The target is a DUF4166 domain-containing protein from an Alphaproteobacteria bacterium.

Target sequence: MRLEPAIRERFEHDPQEGEVVAYRGTMHMVRRSKAGWLFAQLTRIIGNPLTPYAGTDVPMDVELTKRRGRSGVYWKRVYYYAGRRPFTVVSVKKESKSGEMLECVGGGFGMVLNVTEENAALHFRSRSFFWQLGRLRVRLPRWLAPGETHVVHEDIGEGNFLFRLSMVHDQLGETFFQEGVFRQVGTARPKDSAPA

Starting binder sequence: DDDDDIVVDVDDLSPAVKRRYRRAFLRVVRRFADDDDDDDDDDDDDDDDDDDVVLELVRIYMLGGAEAAANSGEISPSEYFRLMRRALRRAR

The predicted pose of the binder on its target:
Amino acid sequence: MRLEPAIRERFEHDPQEGEVVAYRGTMHMVRRSKAGWLFAQLTRIIGNPLTPYAGTDVPMDVELTKRRGRSGVYWKRVYYYAGRRPFTVVSVKKESKSGEMLECVGGGFGMVLNVTEENAALHFRSRSFFWQLGRLRVRLPRWLAPGETHVVHEDIGEGNFLFRLSMVHDQLGETFFQEGVFRQVGTARPKDSAPA
Amino acid sequence: DDDDDIVVDVDDLSPAVKRRYRRAFLRVVRRFADDDDDDDDDDDDDDDDDDDVVLELVRIYMLGGAEAAANSGEISPSEYFRLMRRALRRAR
């Protein structure tokens, strides 16, 4: 499957060491079920991959970086909920030695993603879930994860793209849904990653 | 590296064990998710602590992983808990 040129250009612009690729946007919807809240709290204990909060028109900053001595691209997402301190989610998107696309969070949780292009959009769909503990990888059954995950990045013209995320659990239904519009606001000039 | 990873799978546990863990997990989550309307299964509502629910779920994850590790024969439960403790210390 070949990505459309506009999508390929945007998604092939990975940061170099010391470089920050920045996006800014507004999540017009951030929703989670009560079960989703529990999964978010569970992951806060072992990592911080999911926001436990909900809201409409939530401003969001996204920064992509590469860290020295670490594989993959770090995705820092900052949600600016009204009346709250900013909530930060960090994950790492990387390729395994066998060529699998992985999304990894703190505490060792992760998922294997299938990436496809459909109708001028890039789709990430979960294939499996795991908990990595050093050299031990524990594959998790579907019912132990927040839900089958589907992320869409769709080019909507004028330098903007739509982001959509859904997680749907076989037994618990939709646990998370988020949607917003973003644009790239720059590739920040190289600066050494701040010490500490 | 990938070659050195020990892979265990919770789905490789016996059907009875998997049903037990799944039932325990879903019972906890559904009770929490459903308590908006009807909370008449227990007269001690004051004991509904969201932190307690989260810790119970963490325990299910830990025990499910330890059981899978023991079932695989590749790693002992004590080694599993040591690796888990190290990973959680780093996660912050």

All structures and binding outcomes here are predictions, and none was tested at the bench.

The first trial changed binder Val54 to Ile, and computed binding held level. In the second helix, valine had lain against target Gln41 and Ile45, while isoleucine kept Gln41 and traded Ile45 for Trp37. The starting design remained the current lead.

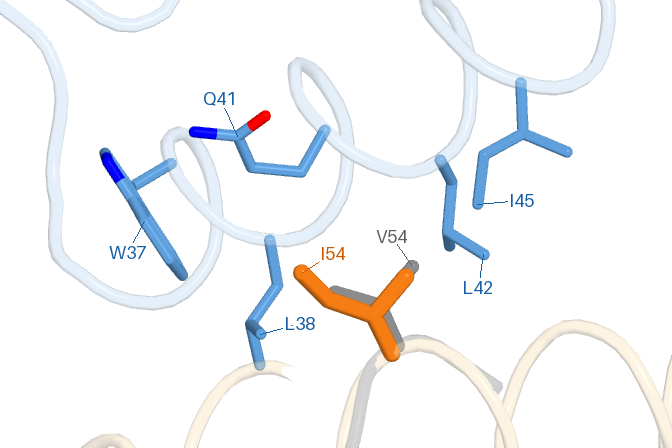
Val54 to Ile, with the old side chain gray, the new one orange, and target residues including Trp37, Gln41 and Ile45 blue. Only one of the repeated predictions is pictured each time, with dashes for its possible hydrogen bonds; a bond that most other predictions lack is treated as absent in the text.

Trial 2 combined Asp40 to Leu with Tyr61 to Ala. Computed binding fell steeply, and the complex could not be modelled reliably. Asp40 had no regular partner, but Tyr61 had nestled among target Leu42, Phe109, Trp131 and Leu144, hydrogen bonding to the Leu144 backbone. Alanine probably left that hydrophobic pocket unfilled, although the mutations were not separated.

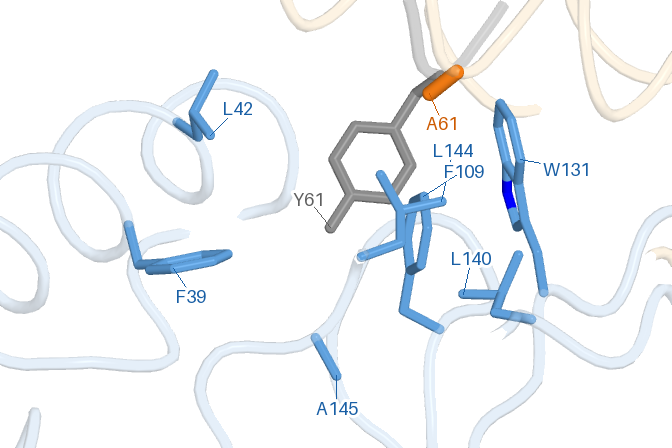
Tyr61 to Ala, with target Leu42, Phe109, Trp131 and Leu144.

Trial 3 paired Asp40 to Leu with Ala87 to Gln, and computed binding went up. The loop leucine reached target Arg32, Lys34 and Trp37. In the third helix, glutamine kept alanine's contact with target Leu133 and added a hydrogen bond to the Gly107 backbone. Either gain could have been responsible, and both mutations entered the current lead. Leucine's acceptability here also pointed to Ala61 as the previous trial's problem.

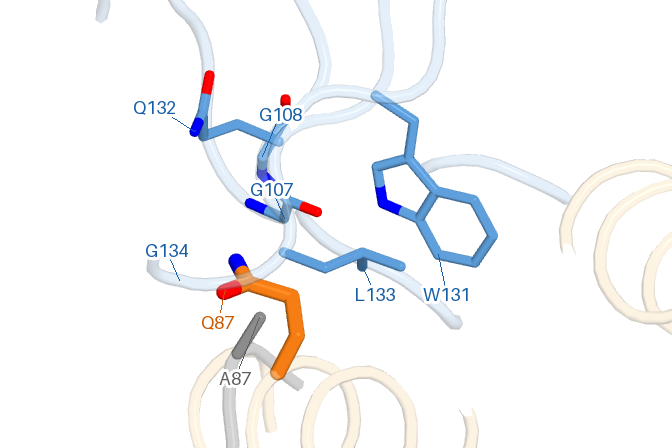
Ala87 to Gln, with target Gly107 and Leu133.

Ile60 to Thr, in trial 4, sent computed binding sharply down and left no dependable placement of the binder. Isoleucine had only grazed target Leu144, so the contacts did not explain so large a loss.

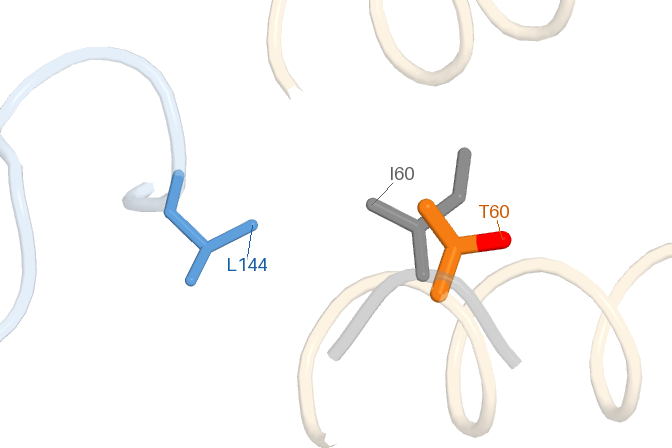
Ile60 to Thr, with target Leu144.

Trial 5 made Val8 to Phe and Asp9 to Leu, and computed binding dropped heavily, with the binder's position again uncertain. Val8 had lain against target Leu136 and Val138 while its backbone hydrogen bonded to Arg137 and Arg139, pairing the binder's strand with the target's. Asp9 had rested against Arg139. A ring may have crowded the pairing, or the arginine may have favored an acidic neighbor.

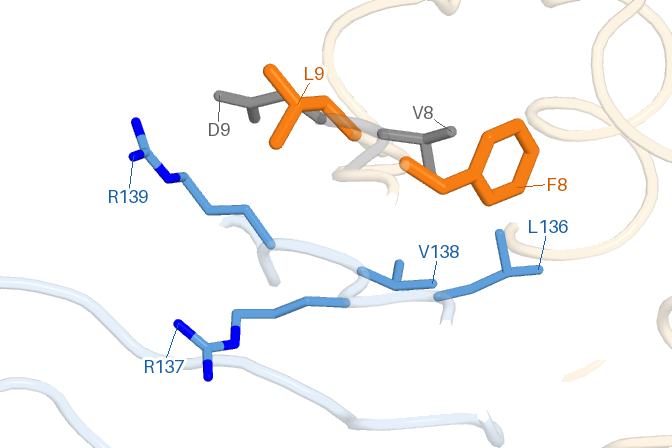
Val8 to Phe and Asp9 to Leu, with target Leu136 through Arg139.

With Leu57 to Trp and Tyr80 to Phe in trial 6, computed binding went far down. Phenylalanine preserved tyrosine's contacts with target Leu133 and Leu136, whereas tryptophan met Leu42 in place of Leu38. Binder Phe32 and Asp35 also lost target Lys34. The bulky indole may have disturbed the fit between helices, but the missing hydroxyl could not be excluded.

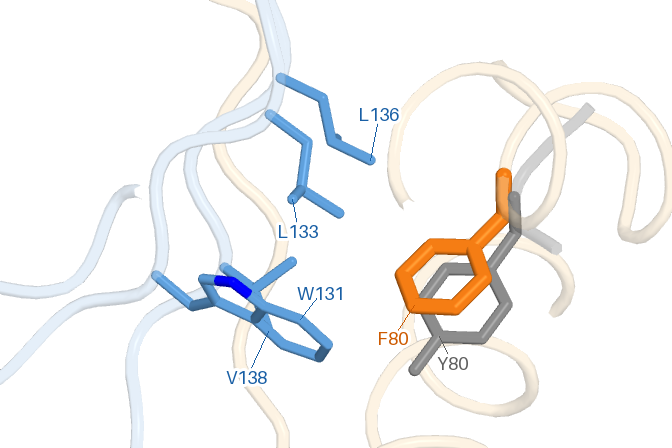
Tyr80 to Phe, with target Leu133 and Leu136.

Trial 7 introduced Asp5 to Val and Leu83 to Arg, and computed binding suffered a large fall. Asp5 had hydrogen bonded to target Gln132 and touched Arg135, while valine merely leaned on Arg137. Position 83 exchanged a nonpolar contact with target Leu133 for a positive charge near Arg135. Removing an acid and adding a base both plausibly suited this arginine-rich edge poorly.

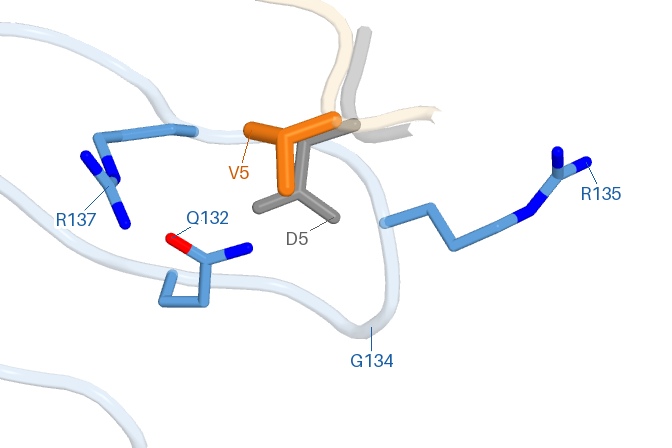
Asp5 to Val, with target Gln132, Arg135 and Arg137.

Trial 8 changed Gly64 to Leu, which raised computed binding. Glycine had made no sustained contact, whereas leucine extended from the second helix onto target Trp143 and Leu144. Covering that hydrophobic surface was the likely benefit, perhaps helped by leucine's greater helix propensity. This design became the current lead.

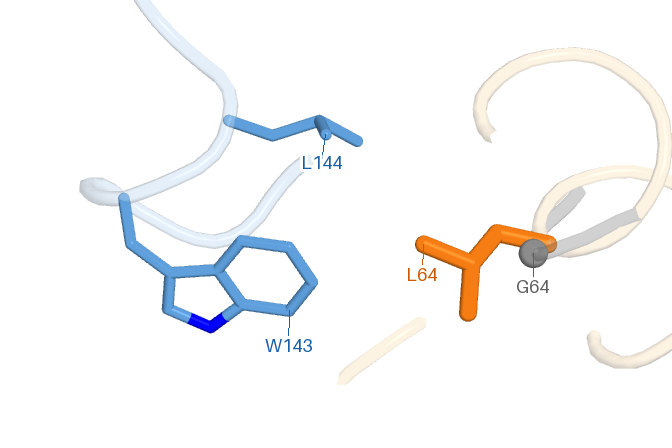
Gly64 to Leu, with target Trp143 and Leu144.

Arg30 to Gln, in trial 9, left computed binding about where it was. This first-helix position gave up a hydrogen bond to target Gln171 and settled against Leu172, suggesting that the bond was dispensable. The current lead stayed.

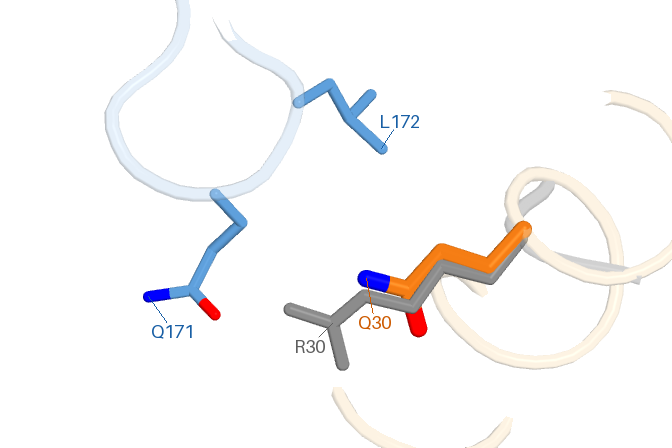
Arg30 to Gln, with target Gln171 and Leu172.

In trial 10, Asp35 to Met made no appreciable difference to computed binding, and it was not kept. Aspartate had lacked a steady partner in the current lead. Methionine hydrogen bonded to target Lys34 only through its backbone, so the new side chain apparently contributed little.

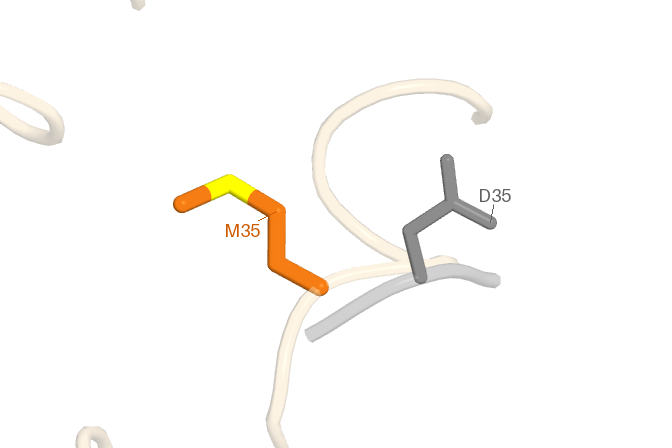
Asp35 to Met, with no target residue near enough to be drawn.

Trial 11 shortened Leu88 to Val, and computed binding was essentially unchanged. Leucine had touched target Ile46 and Trp131, while valine only brushed Ile45. Those contacts near the end of the third helix seemed to matter little, though the current lead retained leucine.

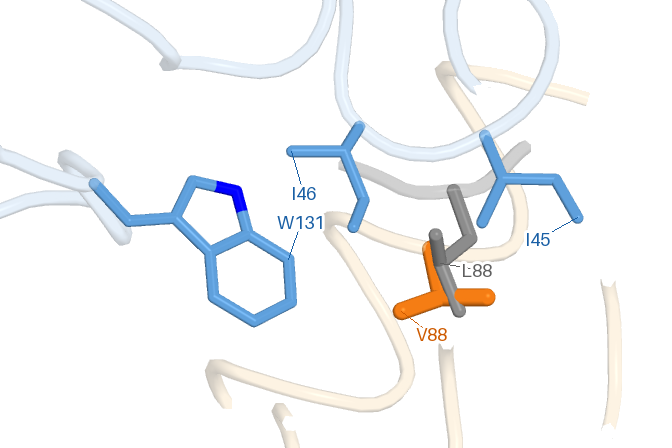
Leu88 to Val, with target Ile45, Ile46 and Trp131.

Asp42 to Glu and Tyr61 to Leu came together in trial 12, where computed binding stayed level and neither was adopted. Aspartate had skimmed target Arg84, whereas glutamate made a backbone hydrogen bond to it and a salt bridge with Arg32. Leu61 lost Leu42, Ile46 and the hydrogen bond to Leu144, but lay against target Phe109, Trp131 and Leu144. A sizeable aliphatic side chain seemed adequate there, although the loop's gains could have masked a cost.

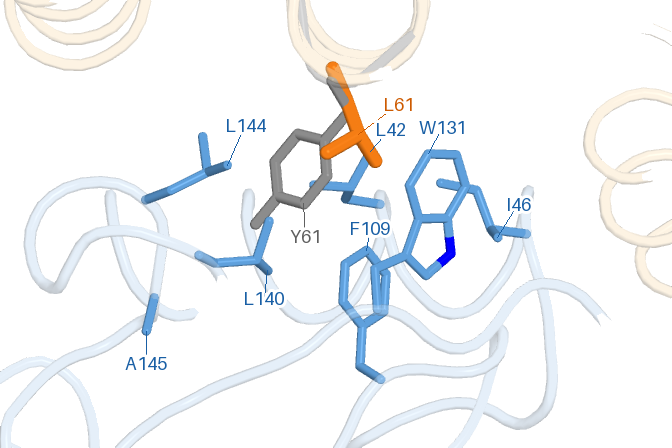
Tyr61 to Leu, with target Leu42, Ile46, Phe109, Trp131 and Leu144.

Trial 13 tested Asp43 to Val with Val54 to Ile. Computed binding went neither up nor down, so the current lead stood. The loop position went from no regular contact to a glancing one with target Arg84. Ile54 added target Ile45 to valine's Gln41 and Leu42, but binder Val58 lost Ile45, so the coverage may simply have been redistributed.

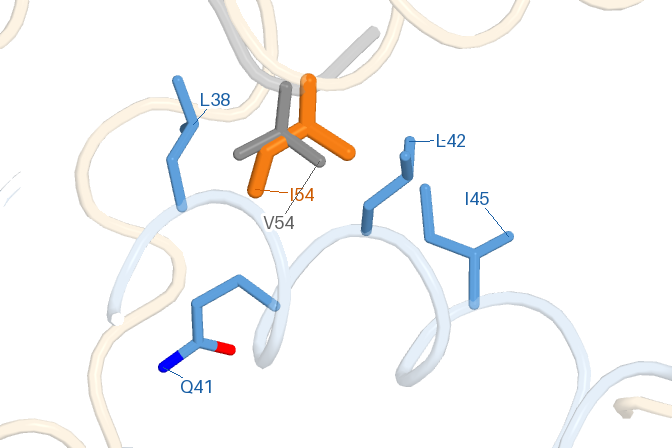
Val54 to Ile, with target Gln41, Leu42 and Ile45.

Trial 14 combined Asp35 to Met and Leu88 to Val, and computed binding again held steady. Met35 repeated its backbone hydrogen bond to target Lys34, while Val88 lost Trp131 and scarcely reached Ile46. Neutral separately, the mutations were neutral together and were set aside.

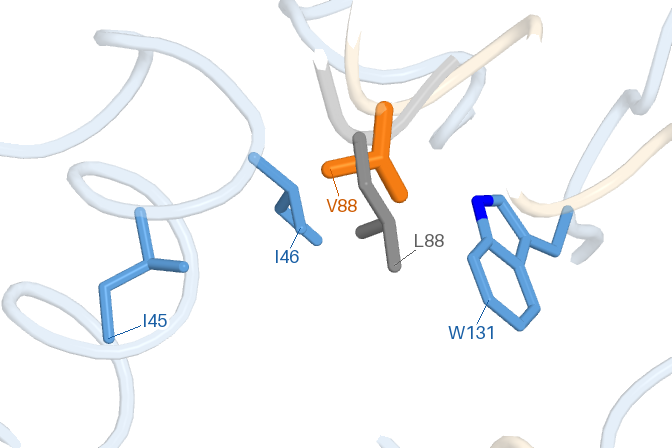
Leu88 to Val, with target Ile45, Ile46 and Trp131.

Leu26 to Met, in trial 15, brought no real shift in computed binding and was not carried forward. Methionine kept target Gln171 and Leu172 and extended to His169. Binder Arg22 and Arg30 both let go of Gln171, however, which may have offset the longer reach.

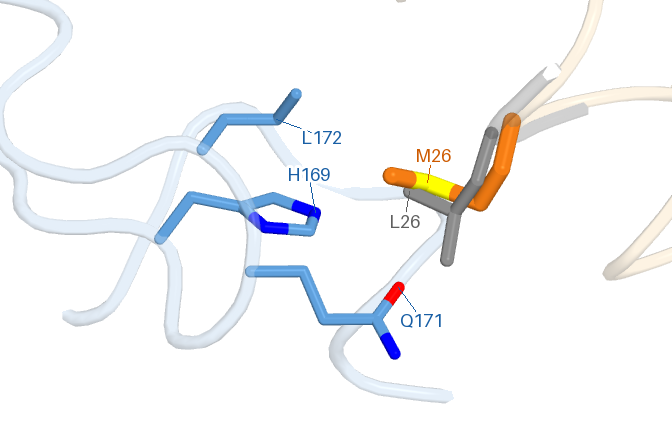
Leu26 to Met, with target His169, Gln171 and Leu172.

Trial 16 made Leu40 to Ile and Gln87 to Asn, and computed binding matched that of the current lead, which was kept. Isoleucine retained target Trp37 and added Lys34. Asparagine lost the hydrogen bond to the target Gly106 backbone but preserved the one to Gly107, along with the Leu133 contact. Either amide seemed able to serve this glycine loop.

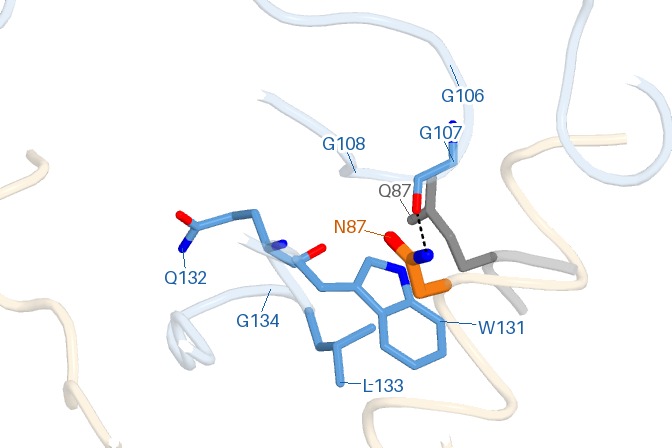
Gln87 to Asn, with target Gly106, Gly107 and Leu133.

Under Val58 to Ala and Tyr61 to Ile, in trial 17, computed binding remained comparable and the current lead was unchanged. Alanine withdrew from target Ile45 and nearly from Leu42. Isoleucine gave up Leu42, Ile46 and tyrosine's hydrogen bond but held target Trp131 and Leu144. Every tolerated residue at position 61 touched those two, which suggested they were its important partners.

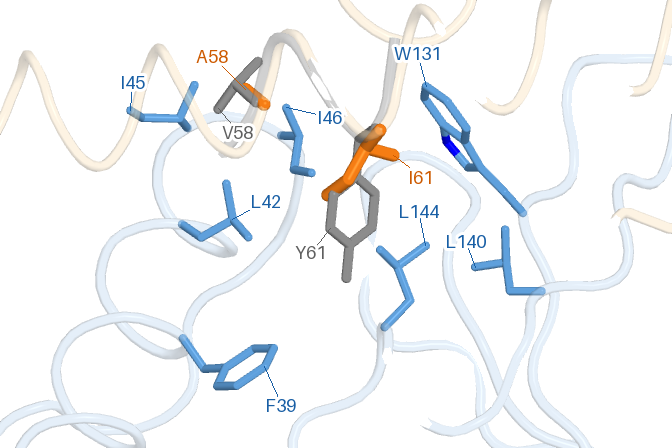
Tyr61 to Ile and Val58 to Ala, with target Leu42, Ile45, Trp131 and Leu144.

Trial 18 paired Asp11 to Glu with Ile60 to Ser, without moving computed binding or replacing the current lead. Glutamate firmed up a faint contact with target Pro141, and serine lost isoleucine's light touch on Leu144. Given the earlier threonine result, this tolerance was surprising. Leu64, now present, may have compensated, but the contacts did not settle the question.

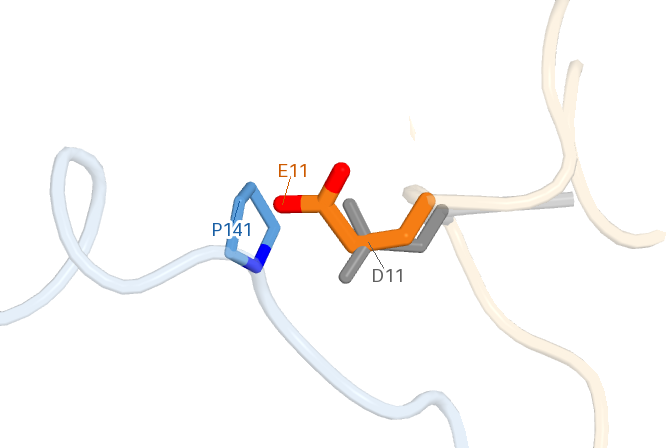
Asp11 to Glu, with target Pro141.

The best design was that of trial 8, carrying Asp40 to Leu, Gly64 to Leu and Ala87 to Gln. Its computed binding was far above the start's, and its interface was modelled with confidence.

Final binder sequence: DDDDDIVVDVDDLSPAVKRRYRRAFLRVVRRFADDDDDDLDDDDDDDDDDDDVVLELVRIYMLLGAEAAANSGEISPSEYFRLMRRQLRRAR

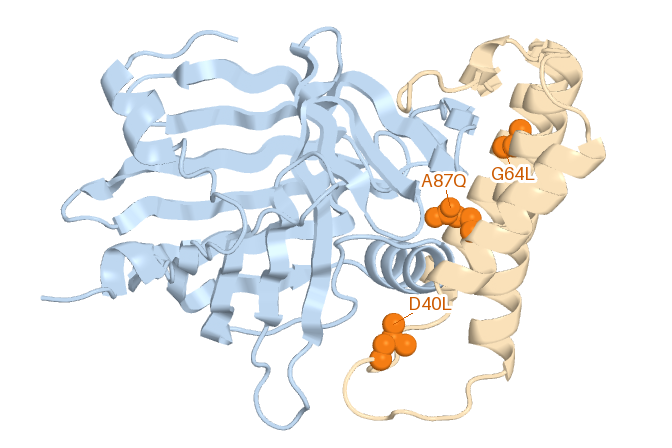
The final complex, with the target pale blue, the binder pale orange and the side chains that differ from the start as orange spheres.

The predictions favored broad hydrophobic coverage beside a paired strand. Binder Ile6, Val8 and Val10 supplied backbone hydrogen bonds along target Arg135 to Arg139, with acidic Asp5, Asp9 and Glu79 nearby. Binder Phe25, Val29, Phe32 and Leu57 covered the target helix around Leu38, and Tyr80 and Leu83 covered Leu133. Position 61 favored a substantial hydrophobic side chain against target Trp131 and Leu144, while leucine at 64, against Trp143 and Leu144, gave the only gain traceable to a single mutation. Leucine or isoleucine at 40, by target Trp37, and an amide at 87, by target Gly107, were favored as a pair.

The predictions argued against alanine at 61 and, at least without Leu64, threonine at 60. On evidence from paired mutations only, they also discouraged bulky aromatics at 8 and 57, removing the acids at 5 and 9, and a positive charge at 83. The changes tried at 26, 30, 35, 54 and 88 made little predicted difference.